# Shaping a nanobody against a uracil DNA glycosylase superfamily protein

The target was a uracil DNA glycosylase superfamily protein from Pseudomonadota: MPNSLSIFYHHAHVDEPKSLGDTAILTHRLAQLSVSHIAPLTAFVEDLRSQRNLTHEIPHFDPFDGGTLAECLFLLEAPGSRAVESGFISRNNPDETAKNFFTFNREAGLDRRRTVVWNVVPWYVGTGQKIRPVTLKDIRDAEPALRSLLPLLPNLKVVVLVGQKPPERKRCFGN

The starting binder was this nanobody: EVQLVESGGGVVQPGGSLRLSCVASRIDVSSNSNAWYRQTPGNQRDWLATISRGGTIYYADSVKGRFTVSRDNAKNTVYLQMNSLRPEDTALYYCRDYKGAYWGQGTLVTVSS

In silico complex, binder last:
């Protein structure tokens, strides 16, 4: 008969679309910010939040992804409101873009532990619930952050730019 | 040009201690996270510890409780205090500032009986 610890442990491993909408699952994800494959990236986010004086508008890397071990980096444009609310750039966020990304990668057979997801502009560019398009100035302002990130991904082999159109695949599939 | 120079390595018996230093030039160690890594032949560099810009410290499980990272902004230096050393800690030790991708030549730590 499973005990209550076994039931809670099972919740911590839930990997389904929109699962970060569940407070218990989110709490367990937040507890993983210091695990070895993520901790250097957590420190990167803390630096960036401090440098920009932005505490909650820069979400963390998702511990369920590959973190510093990743071979493939998916670059989106900027965080959406659900990423800001959950605190994670995650394919498990409770929004349709995250669900579509989750489904595409699952159907492609791409192990998420070999990937990492981030944004060209790491901070929310909207006001309240209103997100705006990313501008060239935003990208220029964000370039130093991207340059600081890349050395933290020593196994990186490919970068996939994910824009407003369907995701393009370059070398994320092991041929 | 930005330089990070590691020092303080040497030969020590199991259970011993060493303090490594990483002296930075042309970059401020206070401006970004700093990290320690180590490497054994034939393997990629392993992350050990990071001290963030704000002073938050993260450790890999393999060294937690034995290694301590600290930073002296006035000397522009990052330290790694290594206690209770084990043979598996034998490696080249490198520091990194998060702004750059510079890896110096490293400092060798050998733990042997």
């Amino acid at each position: 008969m499973p005990n209550s610890l076994s039931i809670f442990y099972h919740h911590a491993h839930v990997d389904e679309p929109k699962s970060l909408g569940d407070t218990a699952i989110l709490t367990h994800r937040l507890a993983q910010l210091s695990v070895s494959h993520i901790a250097p990236l957590t420190a990167f986010v803390e630096d960036l939040r401090s440098q920009r004086n932005l505490t909650h508008e820069i979400p963390h890397f998702d511990p369920f992804d590959g973190g510093t071990l990743a071979e493939c980096l998916f670059l989106l444009e900027a965080p959406g409101s659900r990423a800001v609310e959950s605190g994670f750039i995650s394919r498990n966020n409770p929004d349709e873009t995250a669900k579509n990304f989750f489904t595409f990668n699952r159907e492609a057979g791409l192990d998420r532990r070999r990937t990492v997801v981030w944004n060209v502009v790491p901070w929310y560019v909207g006001t309240g619930q209103k997100i705006r398009p990313v501008t060239l100035k935003d990208i220029r302002d964000a370039e130093p952050a991207l340059r600081s990130l890349l050395p933290l991904l020593p196994n990186l082999k490919v970068v996939v730019l994910v824009g407003q159109k369907p995701p393009e695949r370059k070398r994320c599939f092991g041929n | 040009e930005v330089q990070l120079v590691e020092s303080g390595g040497g030969v020590v018996q199991p259970g011993g201690s060493l303090r490594l230093s990483c002296v930075a030039s042309r970059i401020d160690v206070s401006s970004n996270s700093n990290a320690w890594y180590r490497q054994t032949p034939g393997n990629q560099r392993d992350w050990l510890a990071t001290i963030s810009r704000g002073g938050t410290i993260y450790y890999a499980d393999s060294v937690k409780g034995r290694f301590t990272v600290s930073r002296d902004n006035a000397k522009n230096t990052v330290y790694l205090q290594m206690n209770s050393l084990r043979p598996e800690d034998t490696a080249l030790y490198y520091c990194r500032d998060y702004k750059g991708a510079y890896w110096g030549q490293g400092t060798l730590v050998t733990v042997s009986s």

The site comprised a helical stretch of the target from Ala39 to Gln51, a second patch at Ser148, Pro151 and Leu152, and neighbouring loops. It offered hydrophobic surface beside two acids, Glu46 and Asp47. All three nanobody CDR loops reached it, as did framework Trp47.

Every structure here was computed, and every outcome was a prediction, never a measurement. All mutations were in the nanobody, numbered sequentially along its chain. Each mutant was built on and compared with the best so far, the working design.

## Mutant 1

We begin in CDR3, with tyrosine 98 to tryptophan and glycine 100 to leucine. Tyr98 had hydrogen-bonded to the target's Pro40 backbone and rested against Ala43, Phe44 and Leu152; Gly100 had grazed Pro151.

The pair came out far behind in the prediction, with no reliable binding pose. Both mutations added bulk, so crowding was plausible, but neither could be singled out.

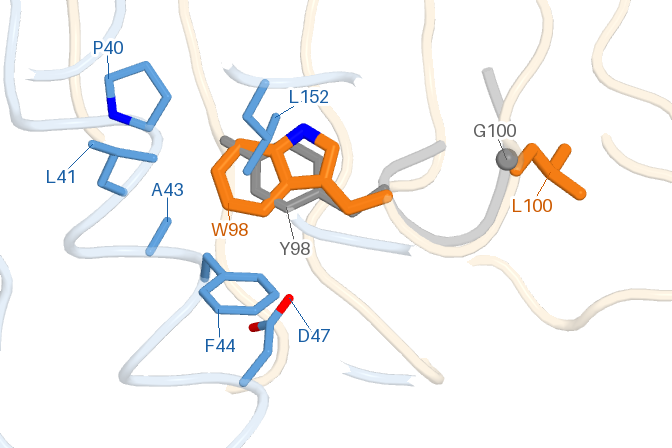
Tyrosine 98 to tryptophan and glycine 100 to leucine near target Pro40, Phe44 and Leu152, with old side chains gray, new ones orange and target residues blue. Here and below, any dashes link polar atoms that lie close in one sampled model; the text goes by what most predictions agree on, which may be fewer bonds.

## Mutant 2

Next came asparagine 32 to arginine in CDR1 and tyrosine 58 to arginine in CDR2. Asn32 had hydrogen-bonded to target Gln51. Tyr58 had covered target Ser34, Ala39, Thr42, Ala43 and Glu46, hydrogen-bonding to the last.

This mutant ranked far lower and could not be placed confidently. Positive charge might seem suited to nearby acids, but perhaps could not replace a broad ring or a short amide.

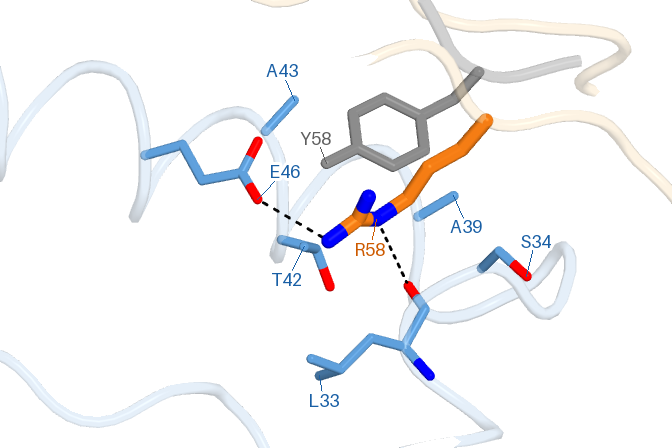
Tyrosine 58 to arginine, with target Ala39, Thr42, Ala43 and Glu46.

## Mutant 3

Lysine 99 to methionine changed a CDR3 residue that had only brushed target Ser148.

It was predicted to be harmless, and the starting design stayed. Met99 made a backbone hydrogen bond to Ser148, while nanobody Ser31 lost its own to target Gln51. The lysine's charge appeared dispensable.

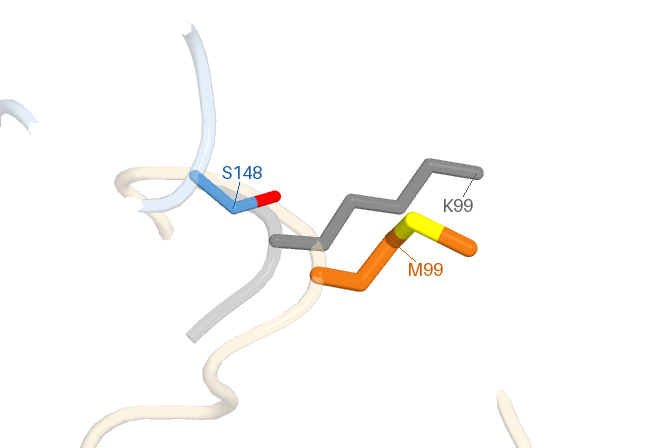
Lysine 99 to methionine, with target Ser148.

## Mutant 4

Serine 31 to asparagine, in CDR1, was combined with lysine 99 to methionine. Ser31's backbone had hydrogen-bonded to target Gln51, and Lys99 had lightly touched Ser148.

The combination came out ahead in the prediction and became the working design. Met99 again bonded to Ser148 through its backbone, while Asn31 only skimmed Gln51. Since methionine alone had been neutral, Asn31 apparently made the difference, at least alongside Met99. The contacts did not explain why.

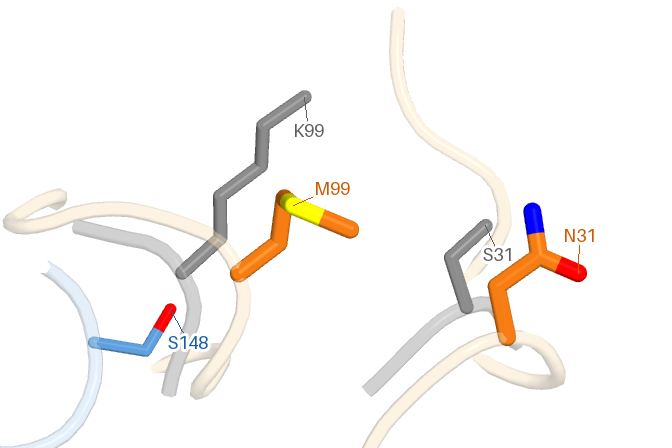
Serine 31 to asparagine and lysine 99 to methionine, with target Ser148.

## Mutant 5

Threonine 50 to alanine shortened a CDR2 side chain that had made only glancing contact with target Ala43.

The prediction put it far behind, without a dependable pose. So slight a contact hardly accounted for this; the branched threonine may have supported the nanobody's own binding surface.

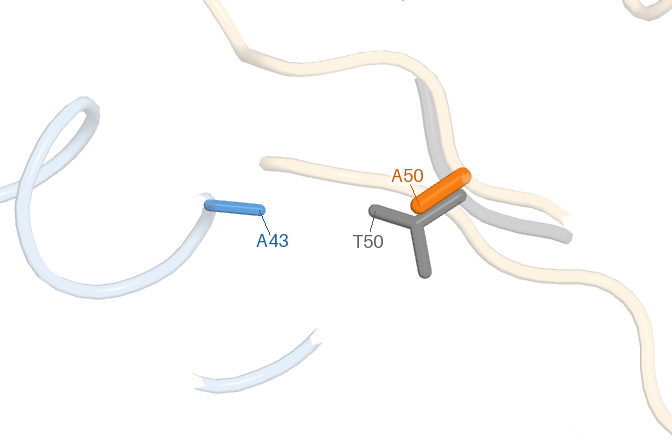
Threonine 50 to alanine, with target Ala43.

## Mutant 6

Back in CDR3 came methionine 99 to asparagine. Met99's backbone had hydrogen-bonded to target Ser148.

The mutant ranked much lower, and its placement was uncertain. Asparagine could offer the same backbone bond, so the side chain was the likelier cause. Lysine and methionine share a long, flexible hydrocarbon stretch that asparagine lacks.

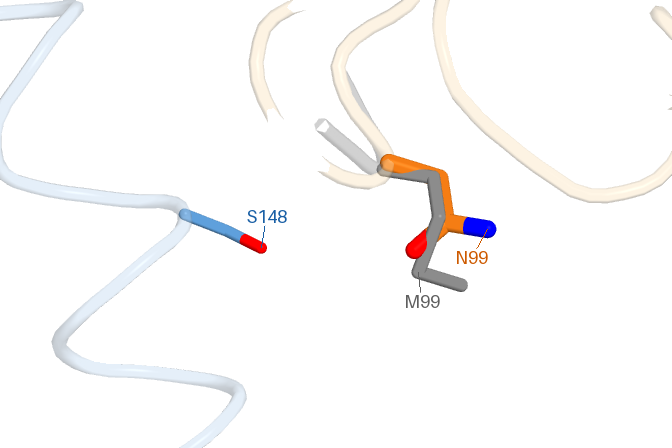
Methionine 99 to asparagine, overlaid on the earlier design's pose, with target Ser148.

## Mutant 7

Serine 33 to arginine altered a CDR1 residue that had held target Asp47 with both backbone and side-chain hydrogen bonds.

This was predicted to be very harmful, and no convincing complex emerged. Arginine can pair with aspartate, but probably found too little room where a small hydroxyl had fitted.

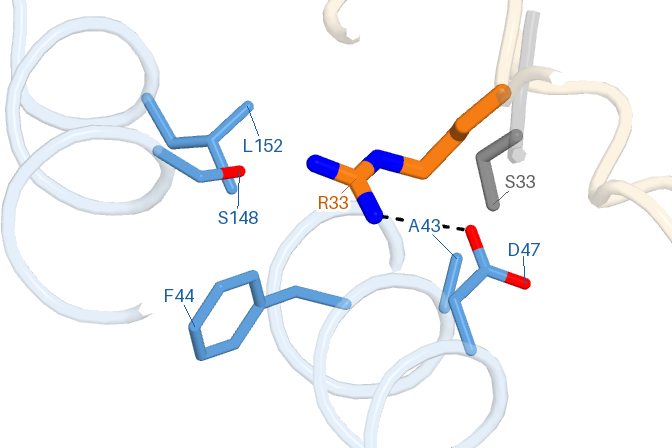
Serine 33 to arginine, with target Ala43, Phe44 and Asp47.

## Mutant 8

Tyrosine 98 to phenylalanine removed just a hydroxyl. Tyr98 had bonded to the target's Pro40 backbone, nestled against Ala43, Phe44 and Leu152, and by now also made a backbone hydrogen bond to Ser148.

Phenylalanine came out far behind, with no trustworthy predicted pose. Because the ring remained, this pointed to the hydroxyl and its bond to Pro40 as an anchor.

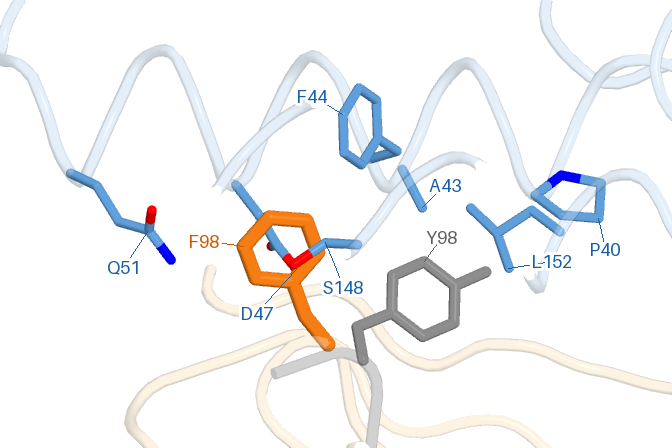
Tyrosine 98 to phenylalanine, with target Pro40, Ala43, Phe44 and Leu152.

## Mutant 9

Here tyrosine 58 to glutamine accompanied tyrosine 98 to aspartate. Tyr58 had spanned the target from Ser34 to Glu46, and Tyr98 had lain among Pro40, Ala43, Phe44 and Leu152.

Together they ranked far lower, leaving the pose unresolved. Two aromatic surfaces were gone and an acid was aimed at a hydrophobic patch; either mutation might have sufficed.

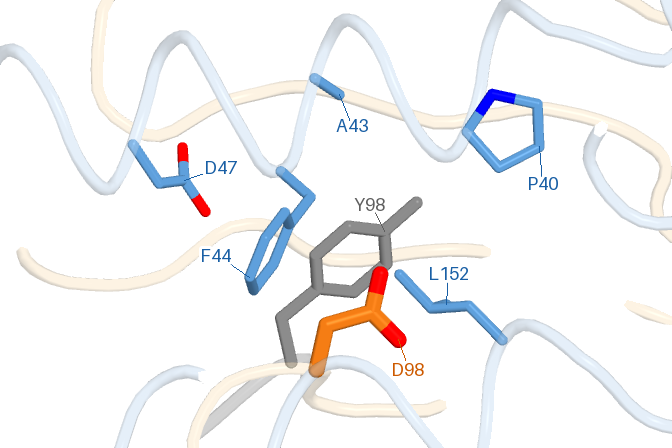
Tyrosine 98 to aspartate, overlaid on the earlier design's pose, with target Pro40, Phe44 and Leu152.

## Mutant 10

In CDR2, threonine 56 to asparagine replaced a residue that had just reached target Glu46.

The mutation was predicted to be helpful, and joined the working design. Asn56 lay against Glu46 and hydrogen-bonded to it. Its amide extends further than threonine's hydroxyl, which probably brought a donor within range of the carboxylate.

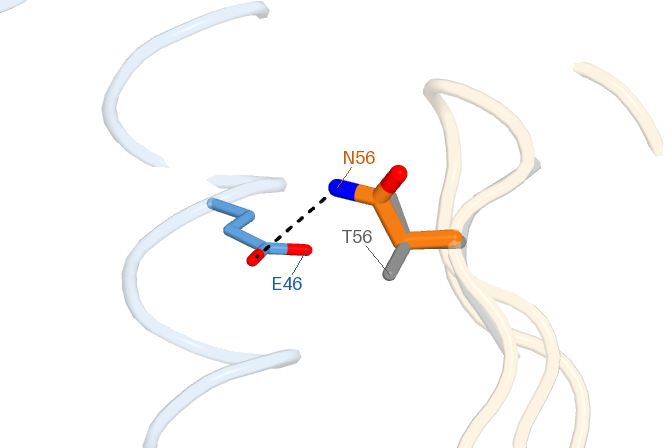
Threonine 56 to asparagine, with target Glu46.

## Mutant 11

Asparagine 32 to aspartate kept the shape of the CDR1 residue that had hydrogen-bonded to target Gln51, but added a charge.

It fell far behind in the prediction. Asp32 sat near target Asp47, suggesting repulsion. The working design's backbone hydrogen bonds from Asn31 to target Gln51 and from Tyr98 to target Ser148 also disappeared.

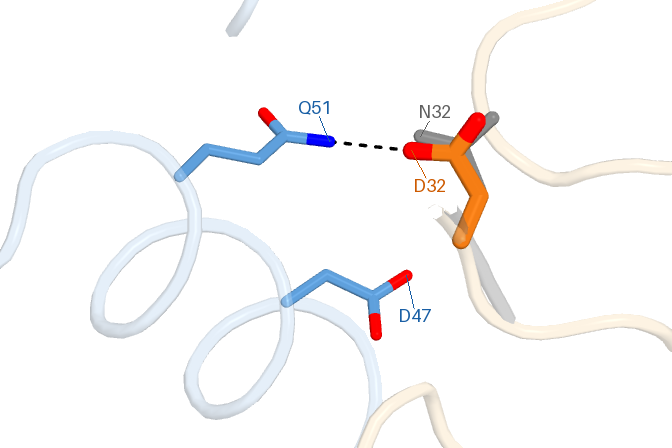
Asparagine 32 to aspartate, with target Asp47 and Gln51.

## Mutant 12

Asparagine 32 to lysine put the opposite charge in place of the same partner of target Gln51.

This too ranked far lower. Lys32 scarcely reached target Asp47, nanobody Asn31 lost its bond to Gln51, and Arg53 lost its packing against Asp47 and Gln51. New contacts elsewhere, including nanobody Asp61 with target Ser36, did not compensate. With both charges disfavored, the position seemed to need its short, neutral amide.

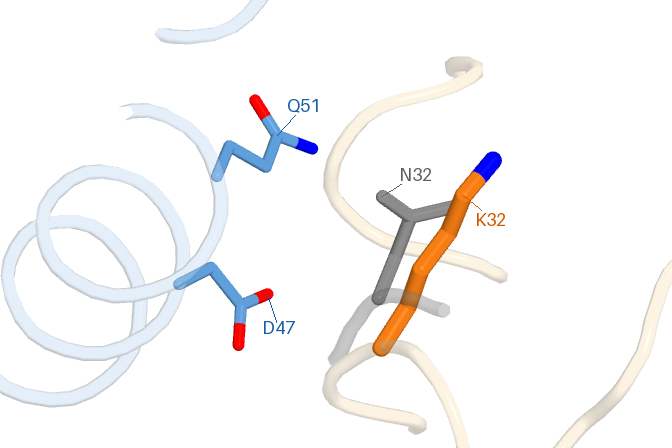
Asparagine 32 to lysine, with target Asp47 and Gln51.

## Mutant 13

Threonine 50 to methionine lengthened the side chain that had grazed target Ala43.

It was predicted to be strongly harmful, with no well-defined pose. Smaller and larger replacements had now both ranked far lower, suggesting a need for threonine's shape or hydroxyl that its target contacts did not reveal.

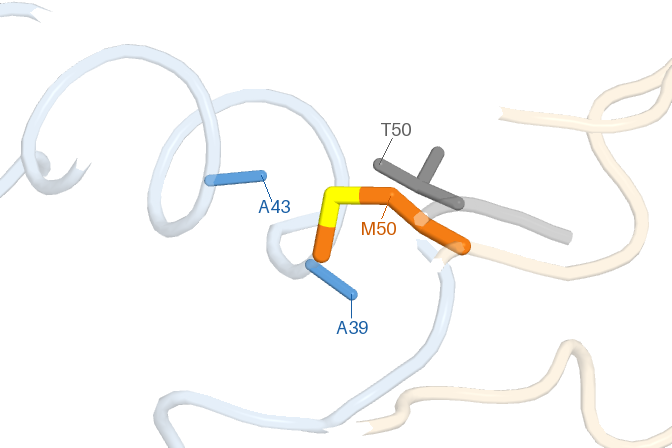
Threonine 50 to methionine, with target Ala39 and Ala43.

## Mutant 14

Glycine 54 to proline changed a CDR2 residue with no consistent target contact.

Proline came out far ahead in the prediction and entered the working design. It pressed against target Glu46, and nanobody Ser52 gained packing there too. Proline restricts the backbone, so it may have held the loop in a fitting shape while adding surface.

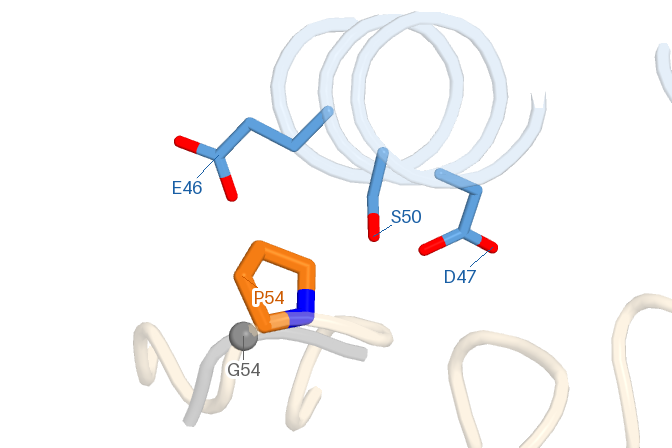
Glycine 54 to proline, with target Glu46, Asp47 and Ser50.

## Mutant 15

Tyrosine 59 to asparagine, in CDR2, came with tyrosine 98 to histidine. Tyr59 had brushed target Ser36; Tyr98 had bonded to Pro40 and Ser148 and contacted Ala43, Phe44 and Leu152.

The pair ranked much lower. Asn59 made no lasting contact, and His98 retained only the packing against Phe44 and Leu152. Losing the Pro40 bond fitted the phenylalanine result, although Asn59 may have contributed.

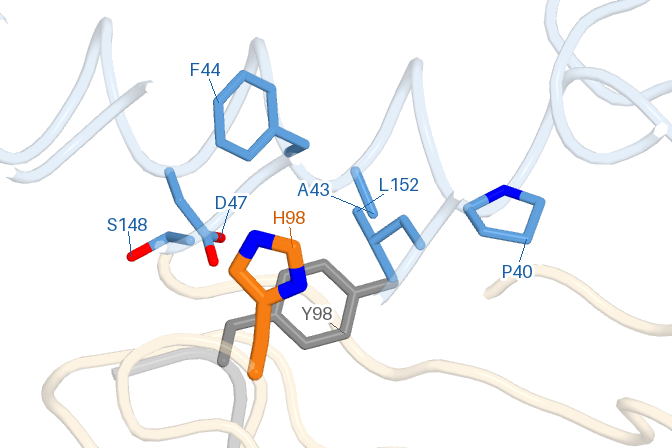
Tyrosine 98 to histidine, with target Pro40, Phe44 and Leu152.

## Mutant 16

Alanine 101 to asparagine enlarged a CDR3 residue that had leaned on target Pro151.

The ranking hardly moved, so alanine stayed. Asn101 made the same contact, and its amide apparently found nothing further to engage.

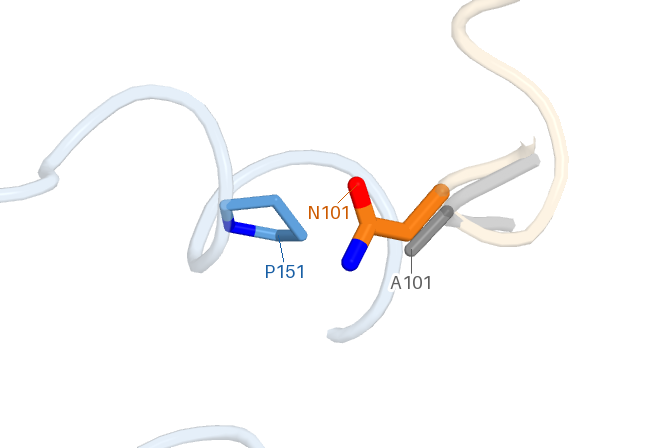
Alanine 101 to asparagine, with target Pro151.

## Mutant 17

Arginine 53 to lysine kept a positive charge in CDR2. Arg53 had lain along target Asp47, Ser50 and Gln51, bonding to Asp47 through its backbone and to Ser50 through its side chain.

The swap was predicted to be harmless but was not carried forward. Lys53 preserved the packing and backbone bond. The Ser50 bond vanished, as did nanobody Asn31's bond to Gln51, so neither seemed essential here.

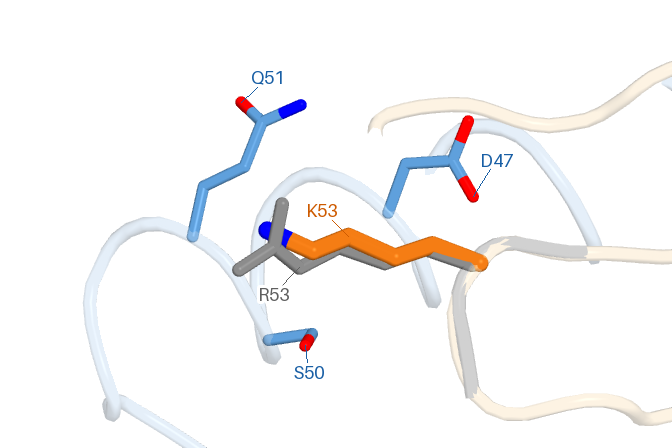
Arginine 53 to lysine, with target Asp47, Ser50 and Gln51.

## What this target wants

The best design was mutant 14, carrying Asn31, Pro54, Asn56 and Met99. It ranked far higher than the start, with a confidently predicted interface: EVQLVESGGGVVQPGGSLRLSCVASRIDVSNNSNAWYRQTPGNQRDWLATISRPGNIYYADSVKGRFTVSRDNAKNTVYLQMNSLRPEDTALYYCRDYMGAYWGQGTLVTVSS

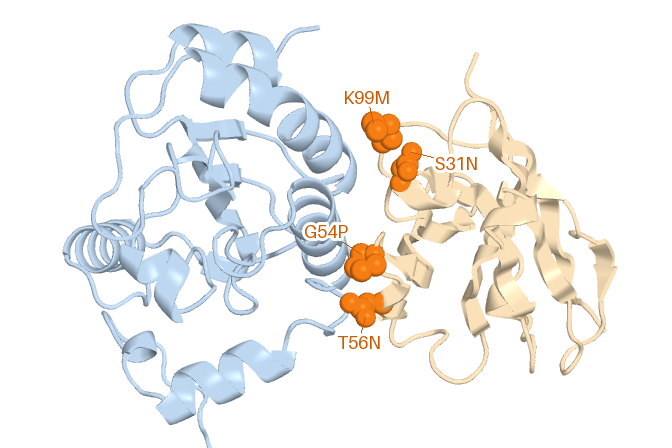
The final complex, with the target pale blue, the nanobody pale orange and side chains that differ from the start as orange spheres.

The predictions favored tyrosine at nanobody position 98, its ring against target Ala43, Phe44 and Leu152 and its hydroxyl at the Pro40 backbone. At target Asp47 and Gln51, they favored small, neutral hydrogen-bonding residues, Ser33 and Asn32, with Asn31 alongside and a long side chain, arginine or lysine, at 53.

The clearest gains came around target Glu46, from a rigid proline at 54 and an amide donor at 56, joining nanobody Ser52 and Tyr58. Tyr58 and framework Trp47 covered broad surfaces, though neither was mutated alone. Position 50 preferred threonine, 99 accepted lysine or methionine, and 101 accepted alanine or asparagine.

The predictions argued against charge at 32, arginine at 33, resizing Thr50, asparagine at 99 and removing Tyr98's hydroxyl. Despite the site's two acids, no mutant that added a positive side chain came out ahead; well-placed neutral groups fared better.